Student: The target is an FCD domain-containing protein from Peribacillus.

Target sequence: MQCEGITEEEFKKLEWATDKLQQAINSNDRIAASRANIEFHRLLYSYSRNTFLQKTTDSLWLSFRISFLSARNEDVTMVDKSWYEERNNEHLQVIHAIRDKDAEKAIKVNSIHIQKTMIIT

Starting minibinder: GPPYPPIELPADKPVSFEELARRILEKVVKNPIVYLGLEPGEEPTPETAERLARLLEEELRRRGFPNARVTARLDERTGEIIVLGEEPPQ

Here is the predicted structure of the unmutated complex.
């Protein structure tokens, strides 16, 4: 039972992490936003291991952003509030899919979300 | 050969330096244990950034950009990896 689903306490922690990210977005605090994003993915991975079989959720565990700068250095601050708000909305979609016990949707949404965390300039 | 498994990419048409880098990175981030030595949930280190830079530089050089130069750093305040890629004149 506890191995099959994320607990309400764990859901509250995930939701708390999305609230932290929103707070960082609202205060234009890029360091706090990046750290809140990392924390969300770390928690998601940790909790998902308890709810899924050993064929683990490799697509759920990348926790950090990679930026590739190829020509002129563009300040990553140009990836601004709307970028983080879109990413945080995707966090909520993953939480929702997991609440519905729709593992296929959770993996699909998170996989697309991870691809968007790479910024190529 | 390189100290990592081959990266399979579509190869039917020329792509830009940036697009090739994007395709390589997509494969890397789908299997970070294999390509970066990162355990699930692990935060990157400066060694992670160096390893990514070496992998990306080698793959770009092998696939049509022989003078590619890639460096990378960890921004420890944000936890992000910043990769700088250059395509010198050919």
């Amino acid at each position: 039972m506890q191995c099959e689903g994320i607990t309400e306490e764990e859901f509250k922690k995930l939701e708390w992490a999305t609230d932290k990210l929103q707070q960082a977005i609202n205060s234009n605090d890029r360091i706090a936003a990046s750290r809140a994003n990392i924390e969300f993915h770390r928690l998601l991975y940790s909790y998902s291991r308890n709810t899924f079989l050993q064929k683990t959720t490799d697509s759920l565990w990348l926790s950090f952003r990679i930026s590739f700068l190829s020509a002129r250095n563009e300040d990553v601050t140009m990836v601004d509030k709307s970028w983080y708000e879109e990413r945080n909305n995707e966090h909520l979609q993953v939480i929702h899919a997991i609440r519905d016990k729709d593992a296929e949707k959770a993996i699909k949404v998170n996989s697309i979300h991870i691809q968007k965390t790479m910024i190529i300039t | 050969g390189p100290p990592y498994p081959p990266i399979e990419l579509p190869a039917d048409k020329p792509v830009s330096f940036e697009e090739l880098a994007r395709r390589i990175l997509e494969k890397v981030v789908k299997n970070p244990i294999v390509y970066l030595g990162l355990e699930p949930g692990e935060e990157p280190t400066p060694e992670t950034a160096e390893r990514l830079a070496r992998l990306l530089e080698e793959e770009l050089r092998r696939r049509g950009f022989p003078n590619a130069r890639v460096t990378a750093r960890l921004d420890e305040r944000t936890g992000e990896i910043i990769v700088l890629g250059e395509e010198p004149p050919q």

All structures and binding outcomes here are computational predictions, not measured results.

What happens with the binder edits Glu39 to Tyr, Pro40 to Tyr and Leu56 to Val?

Tutor: The design ranks far lower, so the start remains the incumbent, our best so far. Binder loop residue Pro40 rests against target Tyr45 and Trp61, Glu39 grazes that tryptophan, and helical Leu56 meets target Phe68. Losing proline's rigidity or leucine's reach could spoil these fits, but the variant has no reliable pose to check.

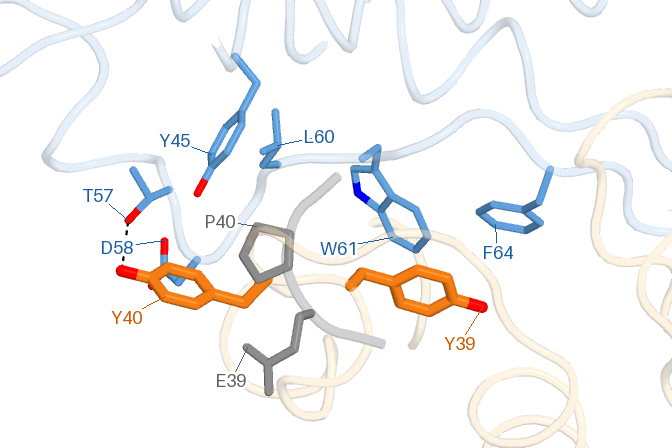
Pro40 to Tyr and Glu39 to Tyr, old side chains gray and new orange, with target residues including Tyr45 and Trp61 in blue. Throughout, dashed lines are the polar contacts of just the one model drawn; the text goes by what most predictions agree on, which may be fewer bonds.

Student: What about Gly79 to Ala with Ile82 to Phe?

Tutor: That is a much poorer predicted binder, which the model cannot place with confidence. In the binder's second strand, Gly79 lies near target Arg35, Ile38 and Phe64, while Ile82 touches target Leu69. Either spot may lack room for extra bulk.

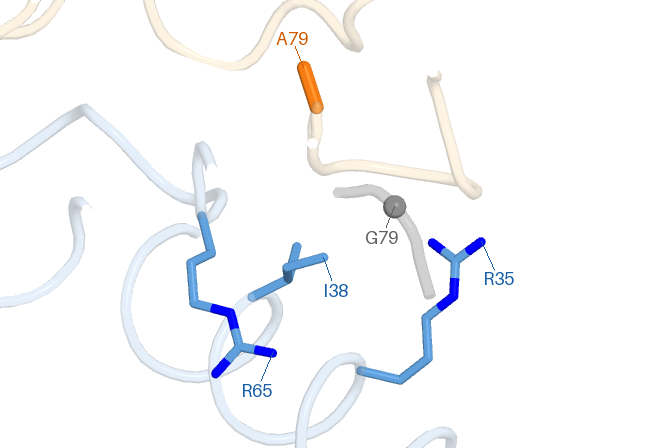
Gly79 to Ala, overlaid on the earlier pose, with target Arg35, Ile38 and Arg65.

Student: And Leu38 to Met, Arg77 to Asp and Gly79 to Tyr?

Tutor: Together they are predicted to be strongly deleterious. In the incumbent's loops, Leu38 contacts target Trp61 and Phe64, and Arg77 contacts target Ile31 and Arg35. No dependable pose emerges, so crowding from a ring replacing glycine is only one possible cause.

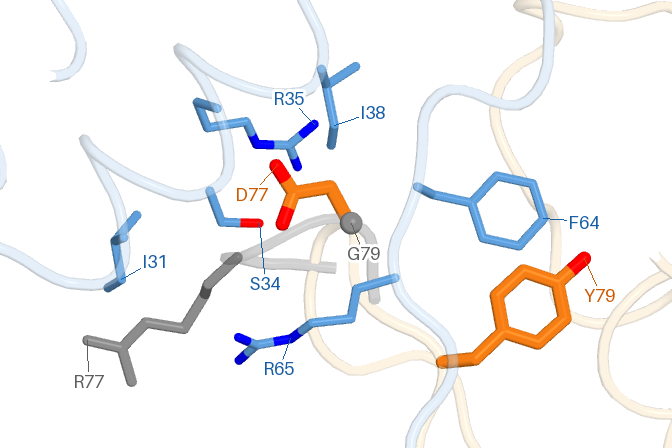
Arg77 to Asp and Gly79 to Tyr, overlaid on the earlier pose, with target Ile31, Arg35 and Phe64.

Student: How do Pro40 to Arg, Pro44 to Glu and Glu80 to Asp fare?

Tutor: They are predicted to be neutral, and the incumbent stays. Arg40 trades target Tyr45 and Trp61 for a salt bridge to target Asp58. Glu44, in the same loop, adds one to target Arg42, and strand residue Asp80 keeps the bridge to target Arg65. Losses, including binder Leu25's contact with target Phe68, may offset the new charge pairs.

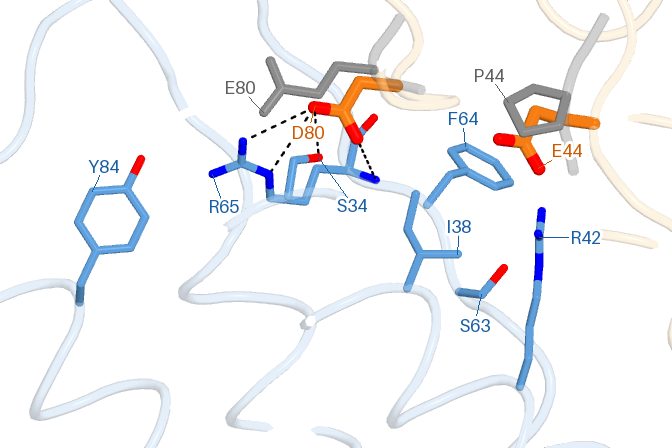
Glu80 to Asp and Pro44 to Glu, with target Ser34, Arg42, Phe64 and Arg65.

Student: What about Leu38 to Ile with Val83 to Ala?

Tutor: The modelled interaction gets much stronger, and this becomes the incumbent. Ala83 keeps the strand's backbone hydrogen bonds to target Ser67 and Leu69 and still touches target Phe68. Ile38 retains target Phe64 but leaves Trp61, while binder Lys30 and Glu42 gain contacts with target Leu60 and Ser63, respectively. A small methyl group may let the paired strands settle together, though neither edit is tested alone.

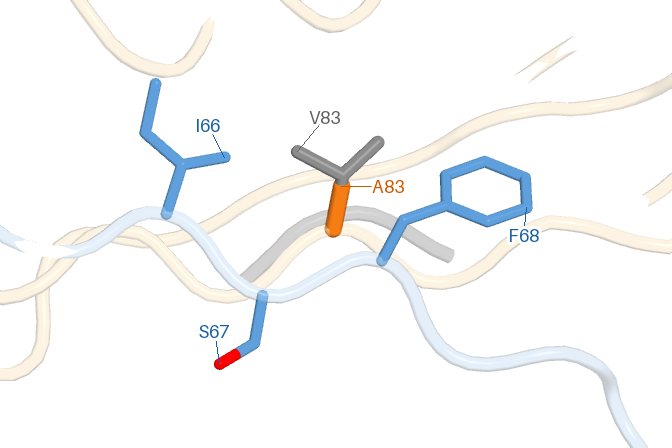
Val83 to Ala, with target Ile66, Ser67 and Phe68.

Student: From there, what do Leu25 to Ala and Glu26 to Pro do?

Tutor: The design ranks lower and is dropped. Leu25, in the binder's first helix, lies against target Phe68 and Met118, whereas alanine loses the ring and hardly reaches the methionine. Pro26 still touches target Met118, but proline lacks the backbone hydrogen that helices use for bonding. Lost packing and helix strain could both contribute.

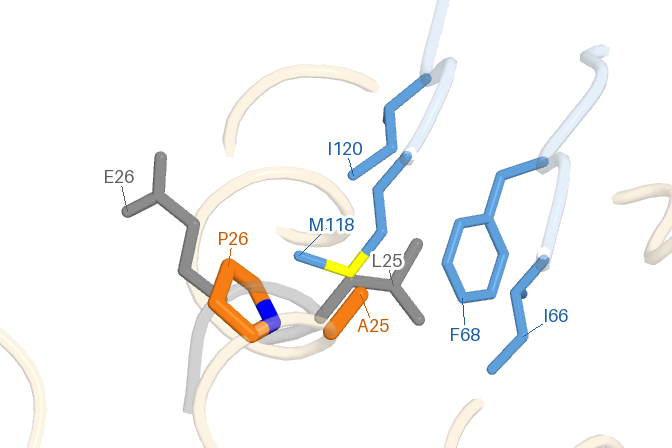
Leu25 to Ala and Glu26 to Pro, with target Phe68, Met118 and Ile120.

Student: And Val29 to Leu, Gly79 to Val and Ala83 to Leu?

Tutor: By the model, binding is far less likely, and the pose is uncertain. All three add bulk at the interface, where helical Val29 meets target Leu62, Gly79 skims target Ile38, and Ala83 meets target Phe68. Overfilling is a reasonable inference.

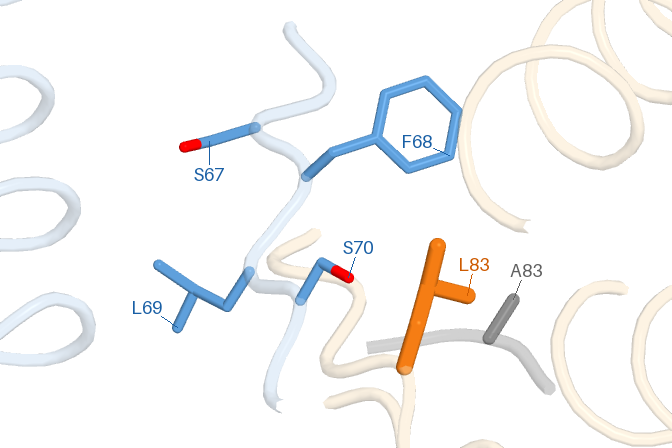
Ala83 to Leu, with target Ser67, Phe68 and Leu69.

Student: What comes of Arg23 to Glu, Arg63 to His and Glu80 to Lys?

Tutor: This is a better predicted binder, and all three edits join the incumbent. Position 80 gives up its salt bridge to target Arg65 and hydrogen bonds to target Ser34 and Tyr84. Lysine's long chain instead lies along target Arg65, Ile66 and Ser67, hydrogen bonding to the serine. The pose shifts, bringing binder Leu25 onto target Ile66. Helical positions 23 and 63 make no lasting target contact, so lysine is the likeliest cause, though it is not isolated.

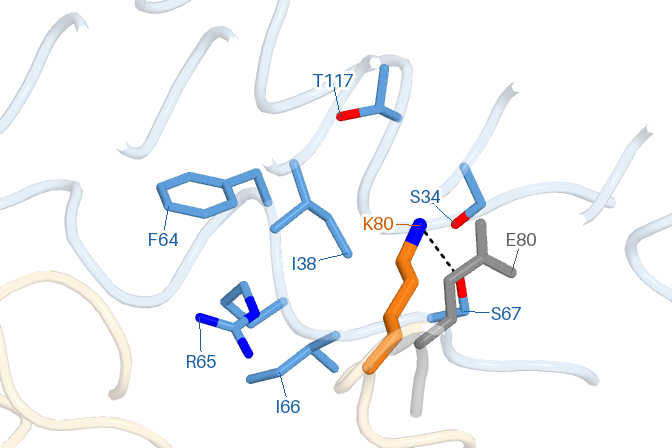
Glu80 to Lys, with target Ser34, Arg65, Ile66 and Ser67.

Student: How about Glu42 to Asp with Ala83 to Pro?

Tutor: The modelled interaction gets much weaker. Pro83 still touches target Phe68 but loses the backbone hydrogen bond to target Ser67, consistent with proline's inability to donate one. In the loop, Asp42 loses the backbone hydrogen bond with target Trp61. Either loss could matter.

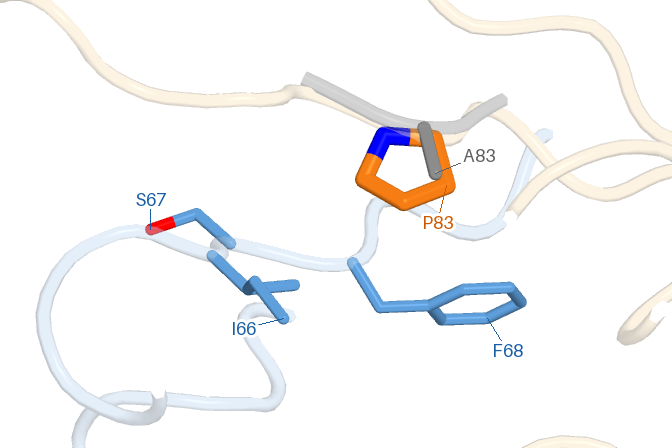
Ala83 to Pro, with target Ile66, Ser67 and Phe68.

Student: And Arg77 to Met with Lys80 to Leu?

Tutor: It ranks far below the incumbent, with no trustworthy pose. Both edits remove a positive charge. Methionine might replace arginine's packing against target Ile31, but leucine's side chain cannot hydrogen bond to target Ser67.

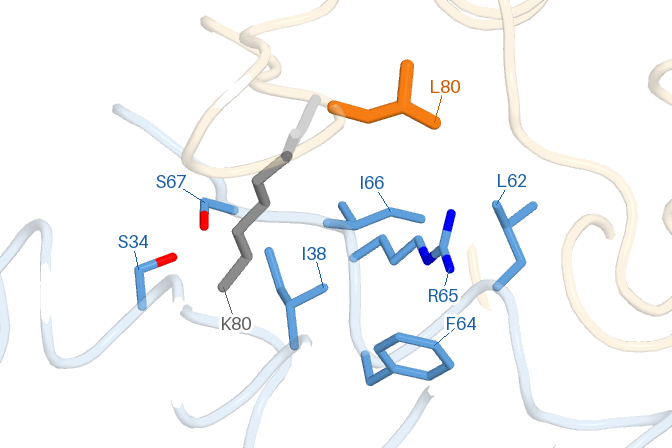
Lys80 to Leu, with target Arg65, Ile66 and Ser67.

Student: What do Gly41 to Val and Leu84 to Gln do?

Tutor: The pair is predicted to be highly deleterious. Val41 touches target Tyr45 but loses glycine's backbone hydrogen bond to it, perhaps because valine restricts the loop's shape. Strand residue Gln84 still meets target Leu69, though a polar amide is a less natural partner for that greasy side chain.

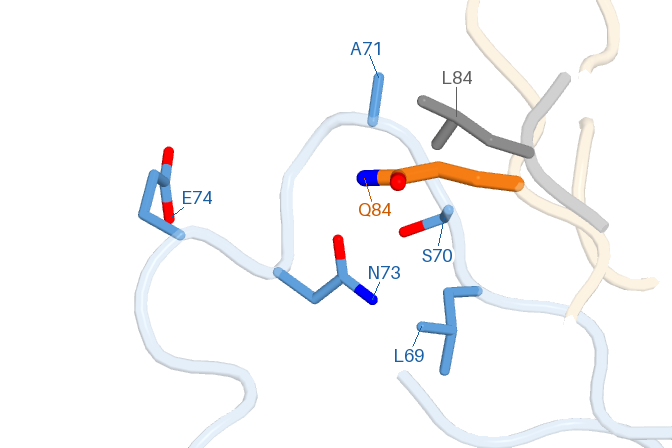
Leu84 to Gln, with target Leu69, Ser70 and Ala71.

Student: What about Glu26 to Gln with Arg77 to Ala?

Tutor: That makes a far poorer predicted binder. Position 26 only brushes target Gln115 and Met118 either way. Ala77 keeps the backbone hydrogen bond to target Arg35 but no longer reaches target Ile31, suggesting that arginine's long hydrocarbon stem is useful. Binder Glu42 also loses its bond to target Trp61.

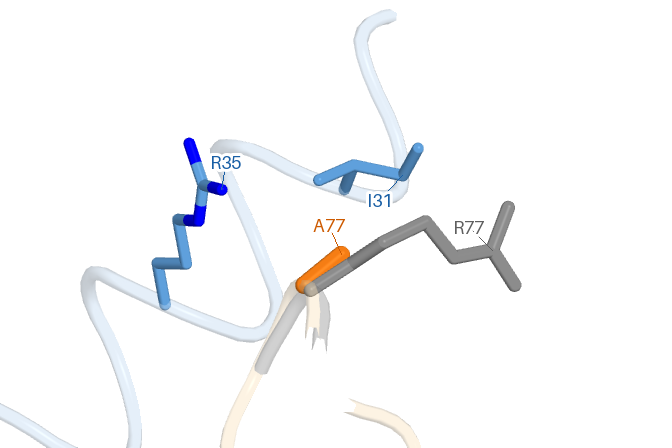
Arg77 to Ala, with target Ile31 and Arg35.

Student: And Glu39 to Leu with Gly79 to Asn?

Tutor: The model finds binding much less likely and settles on no clear pose. Glu39 only grazes target Trp61, whereas Gly79 now makes a backbone hydrogen bond to target Arg65. Every replacement of this glycine accompanies a steep fall, suggesting little room for a side chain, although each comes with other edits.

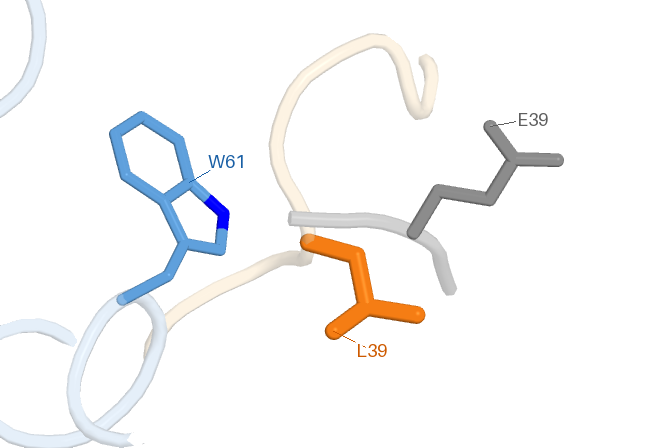
Glu39 to Leu, overlaid on the earlier pose, with target Trp61.

Student: How do Glu26 to Asp and Pro44 to Ser fare?

Tutor: They rank far lower. Pro44 rests on target Arg65, which serine scarcely reaches, and binder Glu42 loses its bond to target Trp61. Position 26 stays marginal. The loop may loosen, but the earlier neutral design with Glu44 suggests proline itself is not essential.

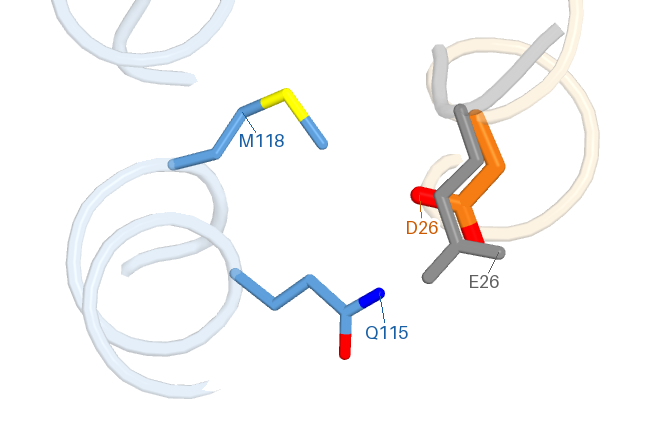
Glu26 to Asp, with target Gln115 and Met118.

Student: What happens with Glu43 to Asp and Lys80 to Leu?

Tutor: Predicted binding weakens sharply, leaving no convincing pose. Binder loop residue Glu43 forms salt bridges with target Arg42 and Arg65, which the shorter aspartate may struggle to span. Leucine again removes the amine available to target Ser67.

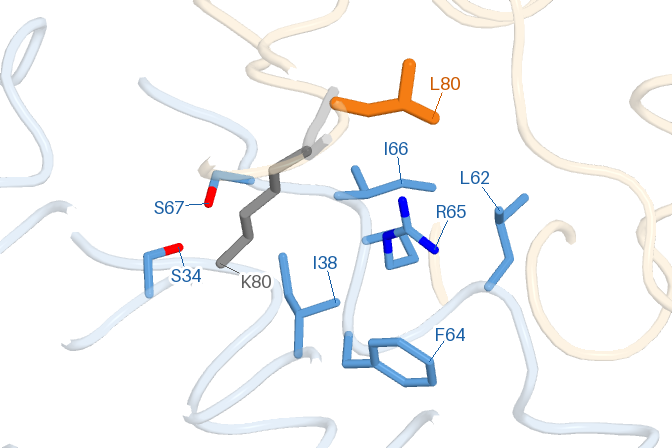
Lys80 to Leu, overlaid on the earlier pose, with target Arg65, Ile66 and Ser67.

Student: And Lys30 to Glu with Lys80 to Val?

Tutor: This design is much less likely to bind, by the model. Helical Lys30 barely reaches target Ser59, so suspicion falls on short, nonpolar valine replacing Lys80 along target Arg65 to Ser67. Without a reliable pose or separate edits, the charge reversal remains a candidate too.

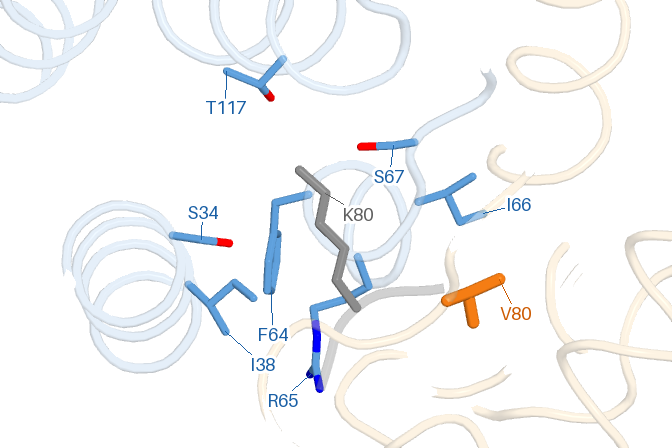
Lys80 to Val, overlaid on the earlier pose, with target Arg65, Ile66 and Ser67.

Student: What about Leu84 to Arg with Gly85 to Asn?

Tutor: They are predicted to be severely deleterious, and the binder's placement becomes uncertain. Leu84 covers target Leu69, while Gly85 pairs with the backbone of target Leu69 and Ala71. Added charge and bulk may disrupt this end of the strand pairing.

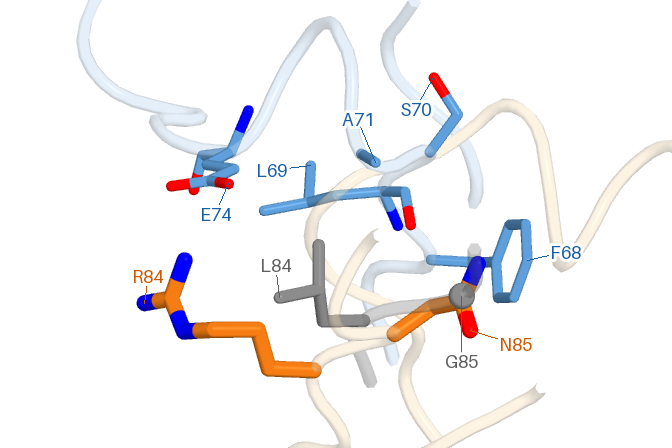
Gly85 to Asn and Leu84 to Arg, overlaid on the earlier pose, with target Leu69, Ser70 and Ala71.

Student: How about Lys30 to Val with Ala83 to Ser?

Tutor: The design ranks much lower. Position 30 remains peripheral. Ser83 preserves the backbone pairing and adds a hydrogen bond to target Ser67's backbone, but loses packing against target Phe68, while binder Lys80 loses its bond to that same target serine. A hydroxyl may be a poor exchange for nonpolar contact here.

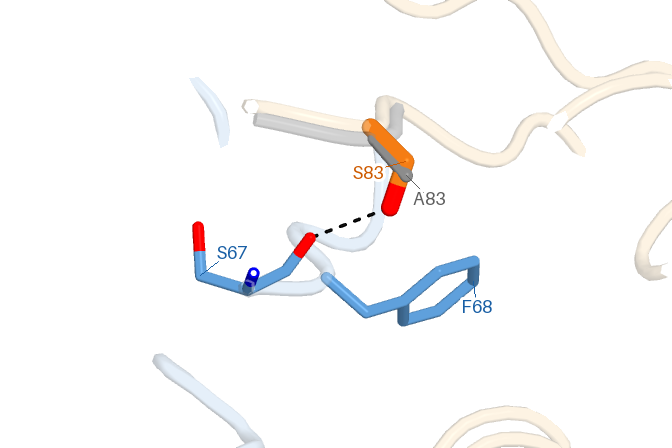
Ala83 to Ser, with target Ser67 and Phe68.

Student: And Leu52 to Ile, Lys80 to Tyr and Glu86 to Gln?

Tutor: The modelled interaction is far weaker. Helical Ile52 still meets target Ile66, and strand position 86 loses only a glancing contact with target Ala71. Tyr80 keeps target Arg65 but leaves Ile66 and Ser67, and binder Gly79 and Glu42 lose their backbone hydrogen bonds to the target. A rigid ring may be unable to follow lysine's path.

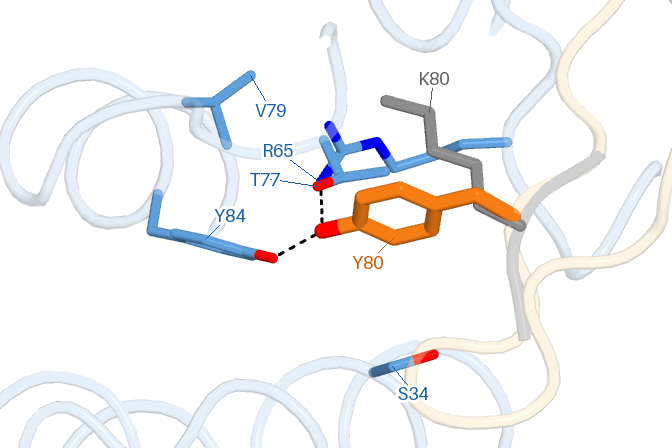
Lys80 to Tyr, with the old binder overlaid on the new pose, and target Ser34, Arg65 and Tyr84.

Student: Which design is best overall?

Tutor: The incumbent carrying Arg23 to Glu, Leu38 to Ile, Arg63 to His, Glu80 to Lys and Val83 to Ala. It ranks far above the start, with a confidently predicted interface.

Final sequence: GPPYPPIELPADKPVSFEELAREILEKVVKNPIVYLGIEPGEEPTPETAERLARLLEEELRRHGFPNARVTARLDERTGKIIALGEEPPQ

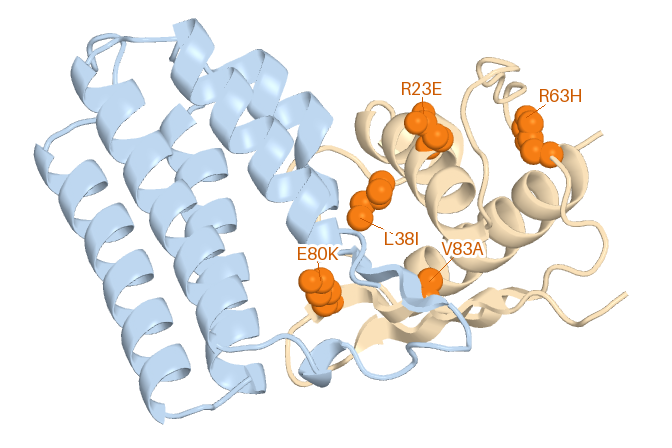
The final complex, target pale blue and binder pale orange, with side chains that differ from the start as orange spheres.

Student: What does this target want from a binder?

Tutor: The predictions favor a binder strand whose positions 81, 83 and 85 pair with the target backbone between Arg65 and Ala71. Along it, they prefer glycine at 79 and 85, long, flexible lysine at 80, small, nonpolar alanine at 83 and leucine at 84. From the binder's helices, nonpolar Phe17, Ala21, Leu25, Leu52 and Leu56 cover the patch formed by target Ile66 and Phe68. In its loops, Gly41 bonds to target Tyr45, acidic Glu43 pairs with target Arg42 and Arg65, and long Arg77 reaches target Ile31.

Because the edits come in groups, these preferences are inferences. The predictions argue against side chains at the interface glycines, nonpolar or aromatic residues at 80, bulk, polarity or proline at 83, polar residues at 84, and trimming Leu25 or Arg77 to alanine.